Client: The target is a xyloglucan endotransglucosylase/hydrolase from Mesangiospermae: MALFLFAILVLMAPSSNAYWPPSPGYWPSSKFSSMSFYKGFRNLWGPQHQSLDQNALTIWLDRTSGSGFKSVRPFRSGYFGASIKVQPGYTAGVITAFYLSNNEAHPGFHDEVDIEFLGTTFGKPYTLQTNVYIRGSGDGRIIGREMKFHLWFDPTKDFHHYAILWSPKEIIFLVDDVPIRRYPRKSGATFPLRPMWLYGSIWDASSWATEDGKYKADYKYQPFVAKYSNFKASGCSAYAPRWCHPVSASPYRSGGLTRQQNRAMRWVQRYLMVYNYCQDPKRDHSLTPECWG

The starting minibinder is: DEEKMSHRQRELLGQLKQALSQLEDIENPDDITDEFLDIAEDAINDFERYINRMSRKQQEILDRAKAVLRIRRRQVRRRNRRR

Co-folded model of the target and the binder:
Amino acid sequence: MALFLFAILVLMAPSSNAYWPPSPGYWPSSKFSSMSFYKGFRNLWGPQHQSLDQNALTIWLDRTSGSGFKSVRPFRSGYFGASIKVQPGYTAGVITAFYLSNNEAHPGFHDEVDIEFLGTTFGKPYTLQTNVYIRGSGDGRIIGREMKFHLWFDPTKDFHHYAILWSPKEIIFLVDDVPIRRYPRKSGATFPLRPMWLYGSIWDASSWATEDGKYKADYKYQPFVAKYSNFKASGCSAYAPRWCHPVSASPYRSGGLTRQQNRAMRWVQRYLMVYNYCQDPKRDHSLTPECWG
Amino acid sequence: DEEKMSHRQRELLGQLKQALSQLEDIENPDDITDEFLDIAEDAINDFERYINRMSRKQQEILDRAKAVLRIRRRQVRRRNRRR
Repeated sequence: MALFLFAILVLMAPSSNAYWPPSPGYWPSSKFSSMSFYKGFRNLWGPQHQSLDQNALTIWLDRTSGSGFKSVRPFRSGYFGASIKVQPGYTAGVITAFYLSNNEAHPGFHDEVDIEFLGTTFGKPYTLQTNVYIRGSGDGRIIGREMKFHLWFDPTKDFHHYAILWSPKEIIFLVDDVPIRRYPRKSGATFPLRPMWLYGSIWDASSWATEDGKYKADYKYQPFVAKYSNFKASGCSAYAPRWCHPVSASPYRSGGLTRQQNRAMRWVQRYLMVYNYCQDPKRDHSLTPECWG
Repeated sequence: DEEKMSHRQRELLGQLKQALSQLEDIENPDDITDEFLDIAEDAINDFERYINRMSRKQQEILDRAKAVLRIRRRQVRRRNRRR
């Protein structure tokens, strides 16, 4: 009874006729093999707050430290996914993240592609933030390109699969094989083309994460726990031969999405998207020309 | 400003702020452990290694964290010599 009522409240999107996106008709996660954590990843920081069992990596934040991990090799393209389960309850200020970055190779001049779970207050849904960040391939200005979503499920109850498809032509963000955002390459200045590593982390971002820093982490509720499993990192390493072909998130080897995938994505964006940087009147859109082309 | 930082750089700043808060909140020097000080030192070192340009506020946080860490290290050494 209570779980059913909670599920109805969480899944009630603005649409009066549906609680879930339409089927995308294609399941990119099924096309790429899982790997064990230590085959593809290593701890980056906070090793005392990382634990691996047969089925899941657990990382946590308490008042002393968070934790983070990193892929052992950089990639120039690929499908990057994990099944993730985030902390229930009061999690304001806490970020759980899964992202591509080359900050360590290019400090101050990096590229980045983010999936971030923005922590929340009691009774409020998580916000999933996607972002694309280009410093080394753009005009040198630091501009976030955020789109934020609510989800059609409770990310604290079970594992769900989150993924980034990154190729020379496009970035596609996916949740349970449903595309939620496609960022096509429109120019070198607005698209990340340099090699990146894959990261995950949990940390205290109280200055900004929850309602622009209005609500902060409360360590009365520690530890804040994130679980990752079913890791996927398939594609072209930075060291792959030139004939290594980028993978796709659709049946089309050249990229793009099917009509059915686009319909599912448009449904998510219509009913669950809560922020789009291209539509924010406070932004200087001359700095993000990809919004208009 | 944090919006001008990478995700990794924002993680590093967050960890540094957390370390400083923990170092300053110690009321009893006998509660200080080497593990605790090592965690704080790692946060300081990682921040310096991967932040190539700091704001004035960030530099002040870093300098304060280093100063308090030195004080706490000295307190532990004095405690250990009394034993």

Consultant: The structures and binding outcomes here are all predictions, with no experimental measurements behind them.

Client: What does Glu11Ser do?

Consultant: Glu11, in the binder's first helix, lies against target Trp45, Tyr99 and Trp203 and hydrogen-bonds to Tyr99 and Ser201. Predicted affinity falls sharply with serine, so the starting design remains the parent sequence. The variant has no reliable bound arrangement. Serine is probably too short to reach those hydroxyl groups.

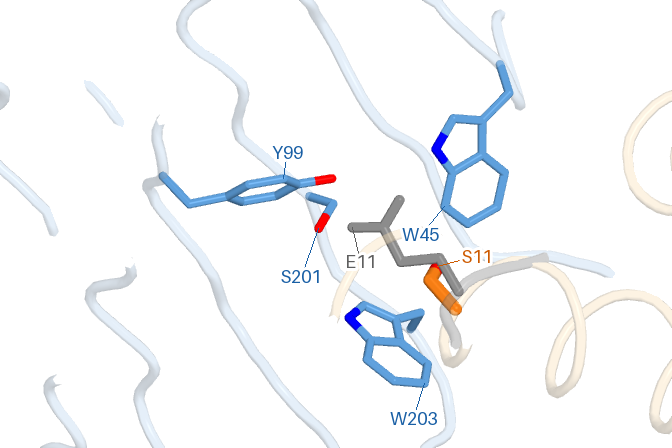
Glu11Ser overlaid on the parent pose near target Trp45, Tyr99, Ser201 and Trp203, with the old side chain gray, the new one orange and target residues blue. Each close-up shows one of several predicted models, with close polar atoms joined by dashes; some don't hold up in repeat predictions, and the text doesn't count them.

Client: And Gln22Phe?

Consultant: Gln22, farther along that helix, rests against target Arg63. This variant ranks far higher and becomes the parent sequence. Phenylalanine contacts both Arg63 and Thr64, while binder Gln15 gains hydrogen bonds to the target backbone at Thr64 and Gly66. The broad ring may seat the helix better against this loop.

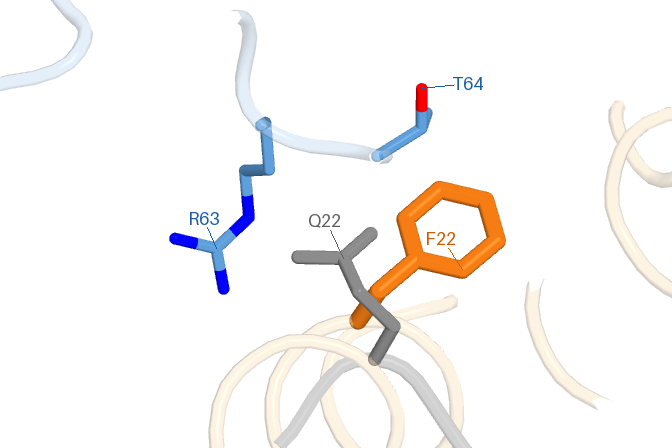
Gln22Phe beside target Arg63 and Thr64.

Client: How does Asp46Phe fare?

Consultant: Asp46, in the binder's second helix, only grazes target Trp45. Predicted affinity decreases greatly, and the mutation is dropped. The ring reaches target Leu44, but binder Arg8 loses its contact with Trp45. The added bulk may disturb neighboring packing.

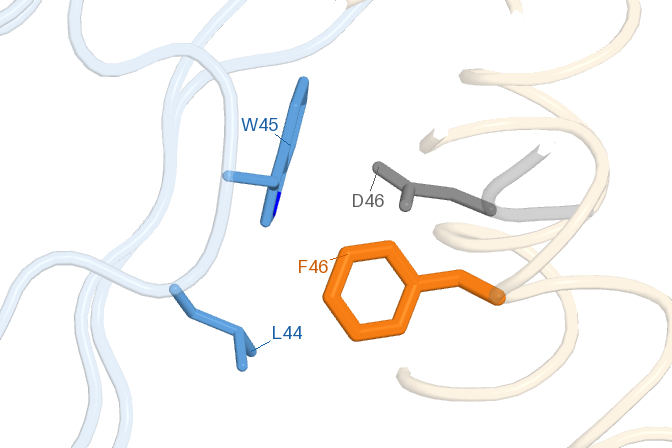
Asp46Phe with target Leu44 and Trp45.

Client: What about Glu11Tyr?

Consultant: In the parent sequence, Glu11 touches target Trp45 and Trp203 and hydrogen-bonds to Tyr99 and Ser201. Tyrosine ranks far lower, so glutamate stays. The variant cannot be placed with confidence. Together with the serine result, this suggests that the site needs glutamate's size and carboxylate, which neither hydroxyl-bearing replacement supplies.

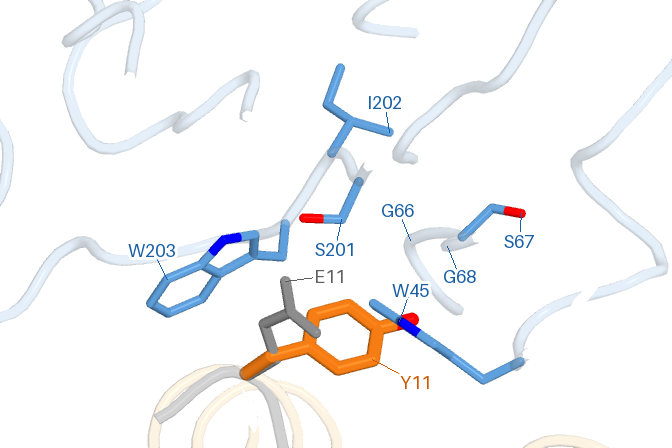
Glu11Tyr overlaid on the parent pose, with target residues including Trp45, Ser201 and Trp203.

Client: What happens with Gln18Trp?

Consultant: Gln18, on the first helix, touches target Arg63 and hydrogen-bonds to Tyr219 and the backbone of Asp62 and Arg63. Predicted affinity falls steeply, and the parent sequence stands. No convincing complex emerges. A glutamine amide can both donate and accept hydrogen bonds, and the bulky indole probably cannot reproduce that network.

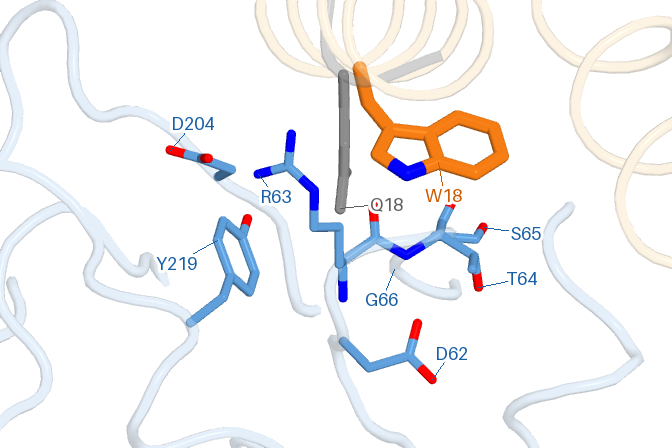
Gln18Trp superimposed on the parent pose near target Asp62 through Gly66, Asp204 and Tyr219.

Client: And Gln15Trp?

Consultant: Binder Gln15, a turn earlier, contacts target Trp45 and Ser65, with hydrogen bonds to Ser65 and the backbone of Thr64 and Gly66. The variant ranks much lower and is set aside. Its position on the target is uncertain, but a rigid double ring may not fit between Trp45 and that loop.

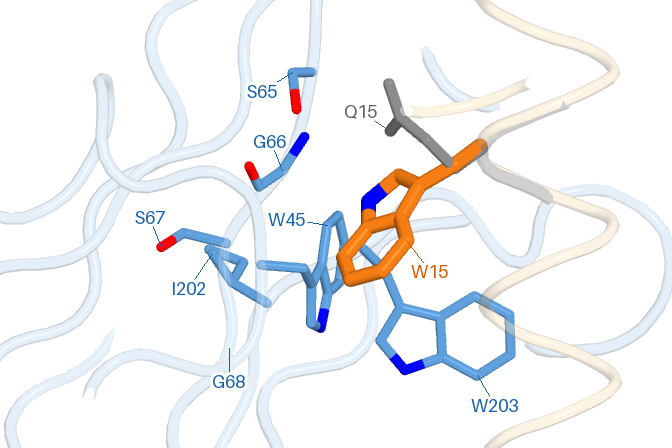
Gln15Trp overlaid on the parent pose, with target residues including Trp45, Ser65 and Gly66.

Client: What does Lys4Arg change?

Consultant: Lys4, in the loop before the binder's first helix, lies against target Gly140. Predicted affinity is essentially unchanged, so lysine stays. Arginine hydrogen-bonds to the target's Asp139 backbone and touches Arg141. Both side chains are long and positive, and they may simply offer contacts of similar value.

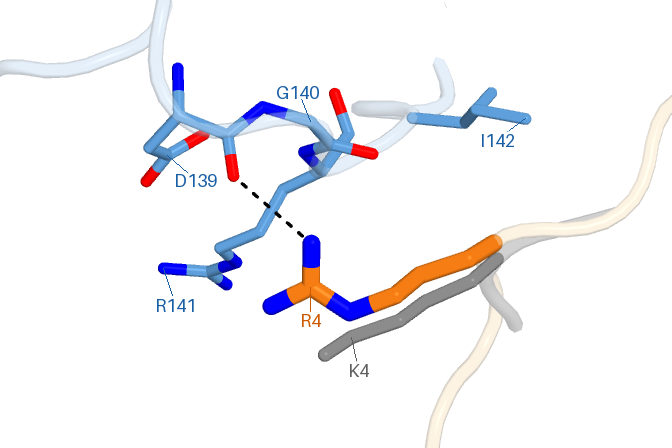
Lys4Arg beside target Asp139, Gly140, Arg141 and Ile142.

Client: How about Ile39Val?

Consultant: Ile39, on the second helix, meets target Gln48. The variant ranks about level with the parent sequence and is not adopted. Valine touches target Thr64 instead, suggesting that either branched hydrophobic residue can find a partner here.

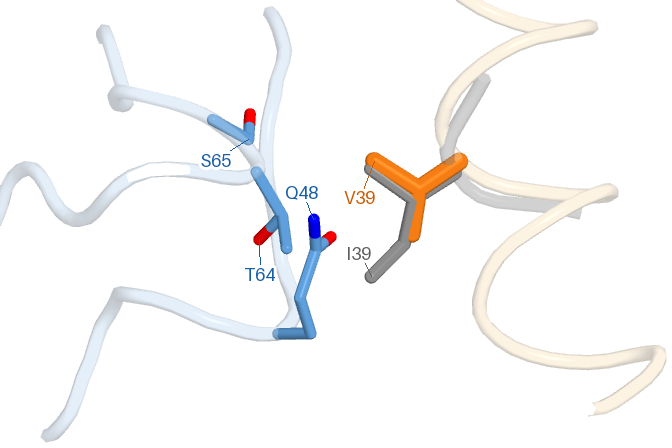
Ile39Val with target Gln48, Thr64 and Ser65.

Client: And Asn52Leu?

Consultant: Asn52 sits in a binder loop and just brushes target Pro107. Predicted affinity holds steady, and asparagine is retained. Leucine makes fuller contact with the proline, a reasonable nonpolar pairing that apparently adds little.

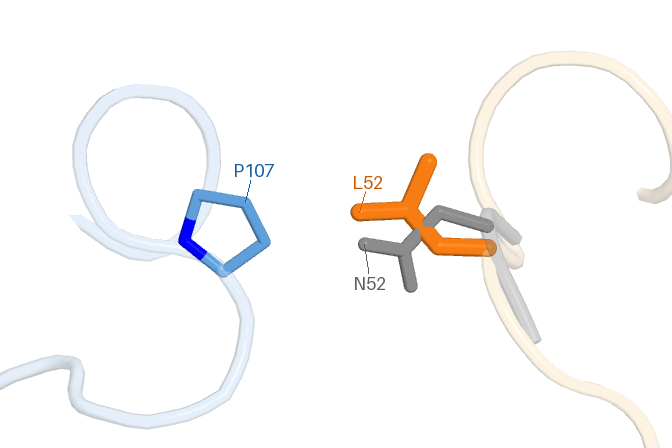
Asn52Leu next to target Pro107.

Client: What comes of Ser6Thr?

Consultant: Ser6, just before the first helix, contacts target Asn103 and His110. Predicted affinity rises, and Thr6 joins Phe22 in the parent sequence. Threonine hydrogen-bonds to target His110 and Glu112 and nestles against His110 and Tyr133. Its neighbors adjust too: the binder's Met5 backbone bonds to target Tyr133, binder His7 reaches target Asp114 but loses its hydrogen bond to Glu116, and binder Arg8 trades target Leu44 and Trp45 for Tyr99. Threonine keeps the hydroxyl and adds a methyl group, which may improve packing and steady this segment.

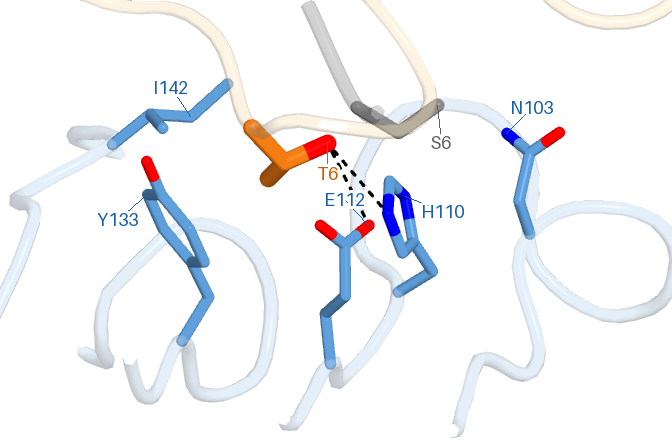
Ser6Thr among target Asn103, His110, Glu112, Tyr133 and Ile142.

Client: Where does Arg8Tyr rank?

Consultant: Arg8, early in the first helix, now touches target Tyr99 and hydrogen-bonds to Asn103, while its backbone bonds to target Glu112. The variant ranks far lower, so arginine stays. Tyrosine keeps the packing and the backbone bond and adds target Tyr199, but lacks the Asn103 hydrogen bond. Binder Tyr50 also loses its bond to target Glu104, although new ones form elsewhere. The contacts do not clearly explain so large a fall; losing positive charge near the target's acidic residues may contribute.

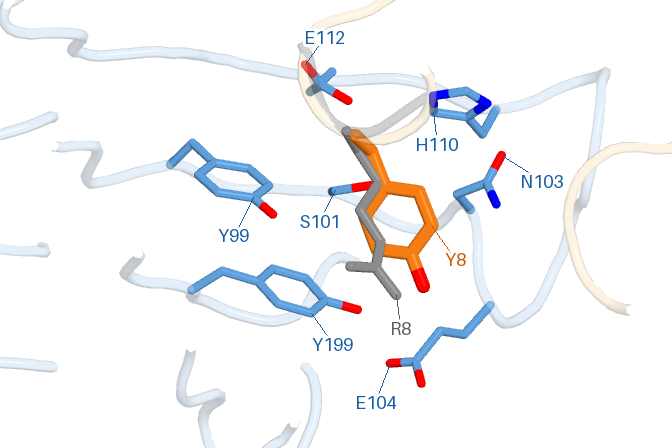
Arg8Tyr with target residues including Tyr99, Asn103, Glu104, Glu112 and Tyr199.

Client: What about Asp25Tyr?

Consultant: Asp25, on the first helix, has no consistent contact with the target. There is a large decrease in predicted affinity, and aspartate is kept. Tyrosine only skims target Arg63. Farther away, binder Arg8 loses its hydrogen bond to target Asn103, while binder His7 and Glu11 gain contacts. These mixed changes leave the result unexplained.

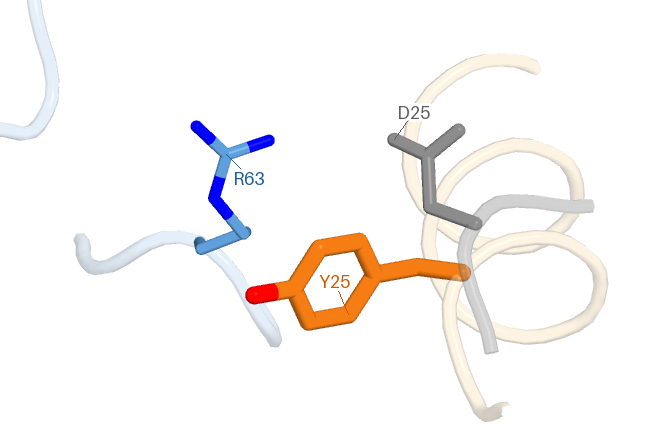
Asp25Tyr near target Arg63.

Client: And Gln15Arg?

Consultant: In the current parent sequence, Gln15 simply rests against target Trp45. Predicted affinity increases, and the mutation is carried forward. Arginine touches the same tryptophan, so no new partner accounts for the gain. Its flexible chain may let the positive guanidinium group interact favorably with the aromatic ring.

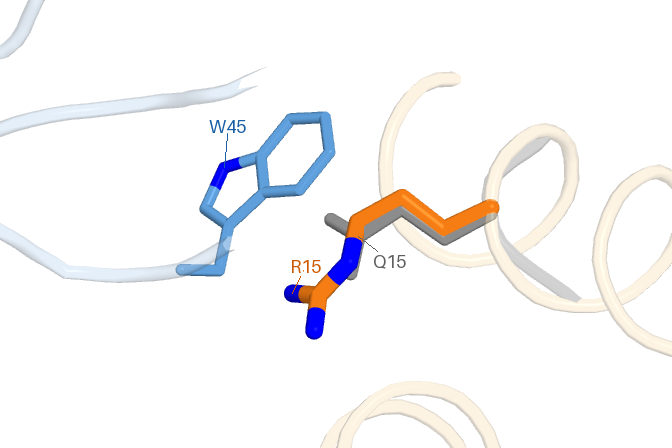
Gln15Arg beside target Trp45.

Client: What does Arg15Trp do?

Consultant: It replaces the binder arginine lying against target Trp45. Predicted affinity falls a long way, so Arg15 remains. Once again, tryptophan at this position yields no dependable pose. The site seems to accept slender, flexible polar side chains and to exclude a bulky indole.

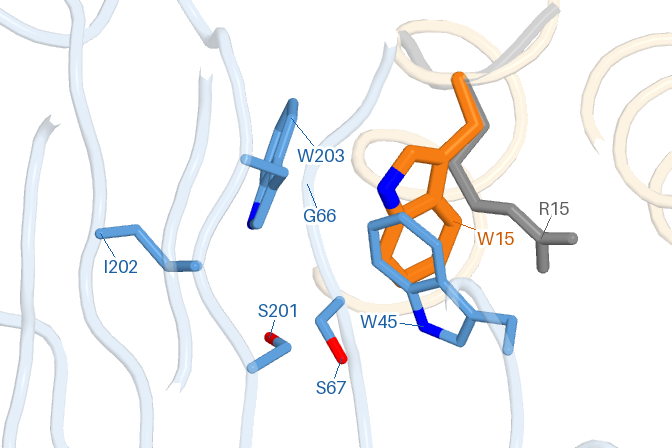
Arg15Trp overlaid on the parent pose, with target residues including Trp45, Gly66 and Trp203.

Client: Which design ranks highest overall?

Consultant: Ser6Thr/Gln15Arg/Gln22Phe ranks far higher than the start, and its interface is predicted with confidence. Its sequence is: DEEKMTHRQRELLGRLKQALSFLEDIENPDDITDEFLDIAEDAINDFERYINRMSRKQQEILDRAKAVLRIRRRQVRRRNRRR

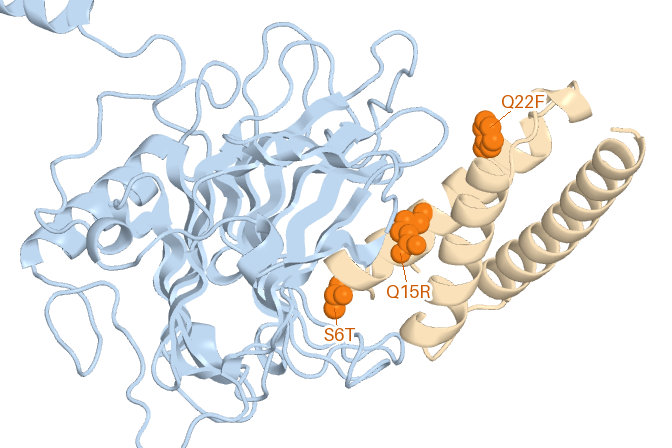
The whole final complex, with the target pale blue, the binder pale orange and the side chains of Ser6Thr/Gln15Arg/Gln22Phe as orange spheres.

Client: What does this target want from a binder?

Consultant: The predictions favor an interface carried by the binder's first helix and the loop leading into it. At its center, they prefer glutamate at position 11, reaching target Tyr99 and Ser201, and glutamine at 18, bonding to target Tyr219 and the backbone of Asp62 and Arg63. Around these, they favor threonine at 6 for target His110 and Glu112, arginine at 8 for target Asn103, arginine at 15 against target Trp45, and phenylalanine at 22 against the target loop around Thr64. Binder His7 and Arg10 also contact target Trp203, though no variant tests them.

Positions 4, 39 and 52 tolerate the replacements tried without a predicted gain. The predictions argue against shortening Glu11 to serine, and against the aromatic replacements at 8, 11, 15, 18, 25 and 46. Among the positions tried, only 22 rewards a new ring with higher predicted affinity, and extra contacts alone are a poor guide to which variant ranks higher.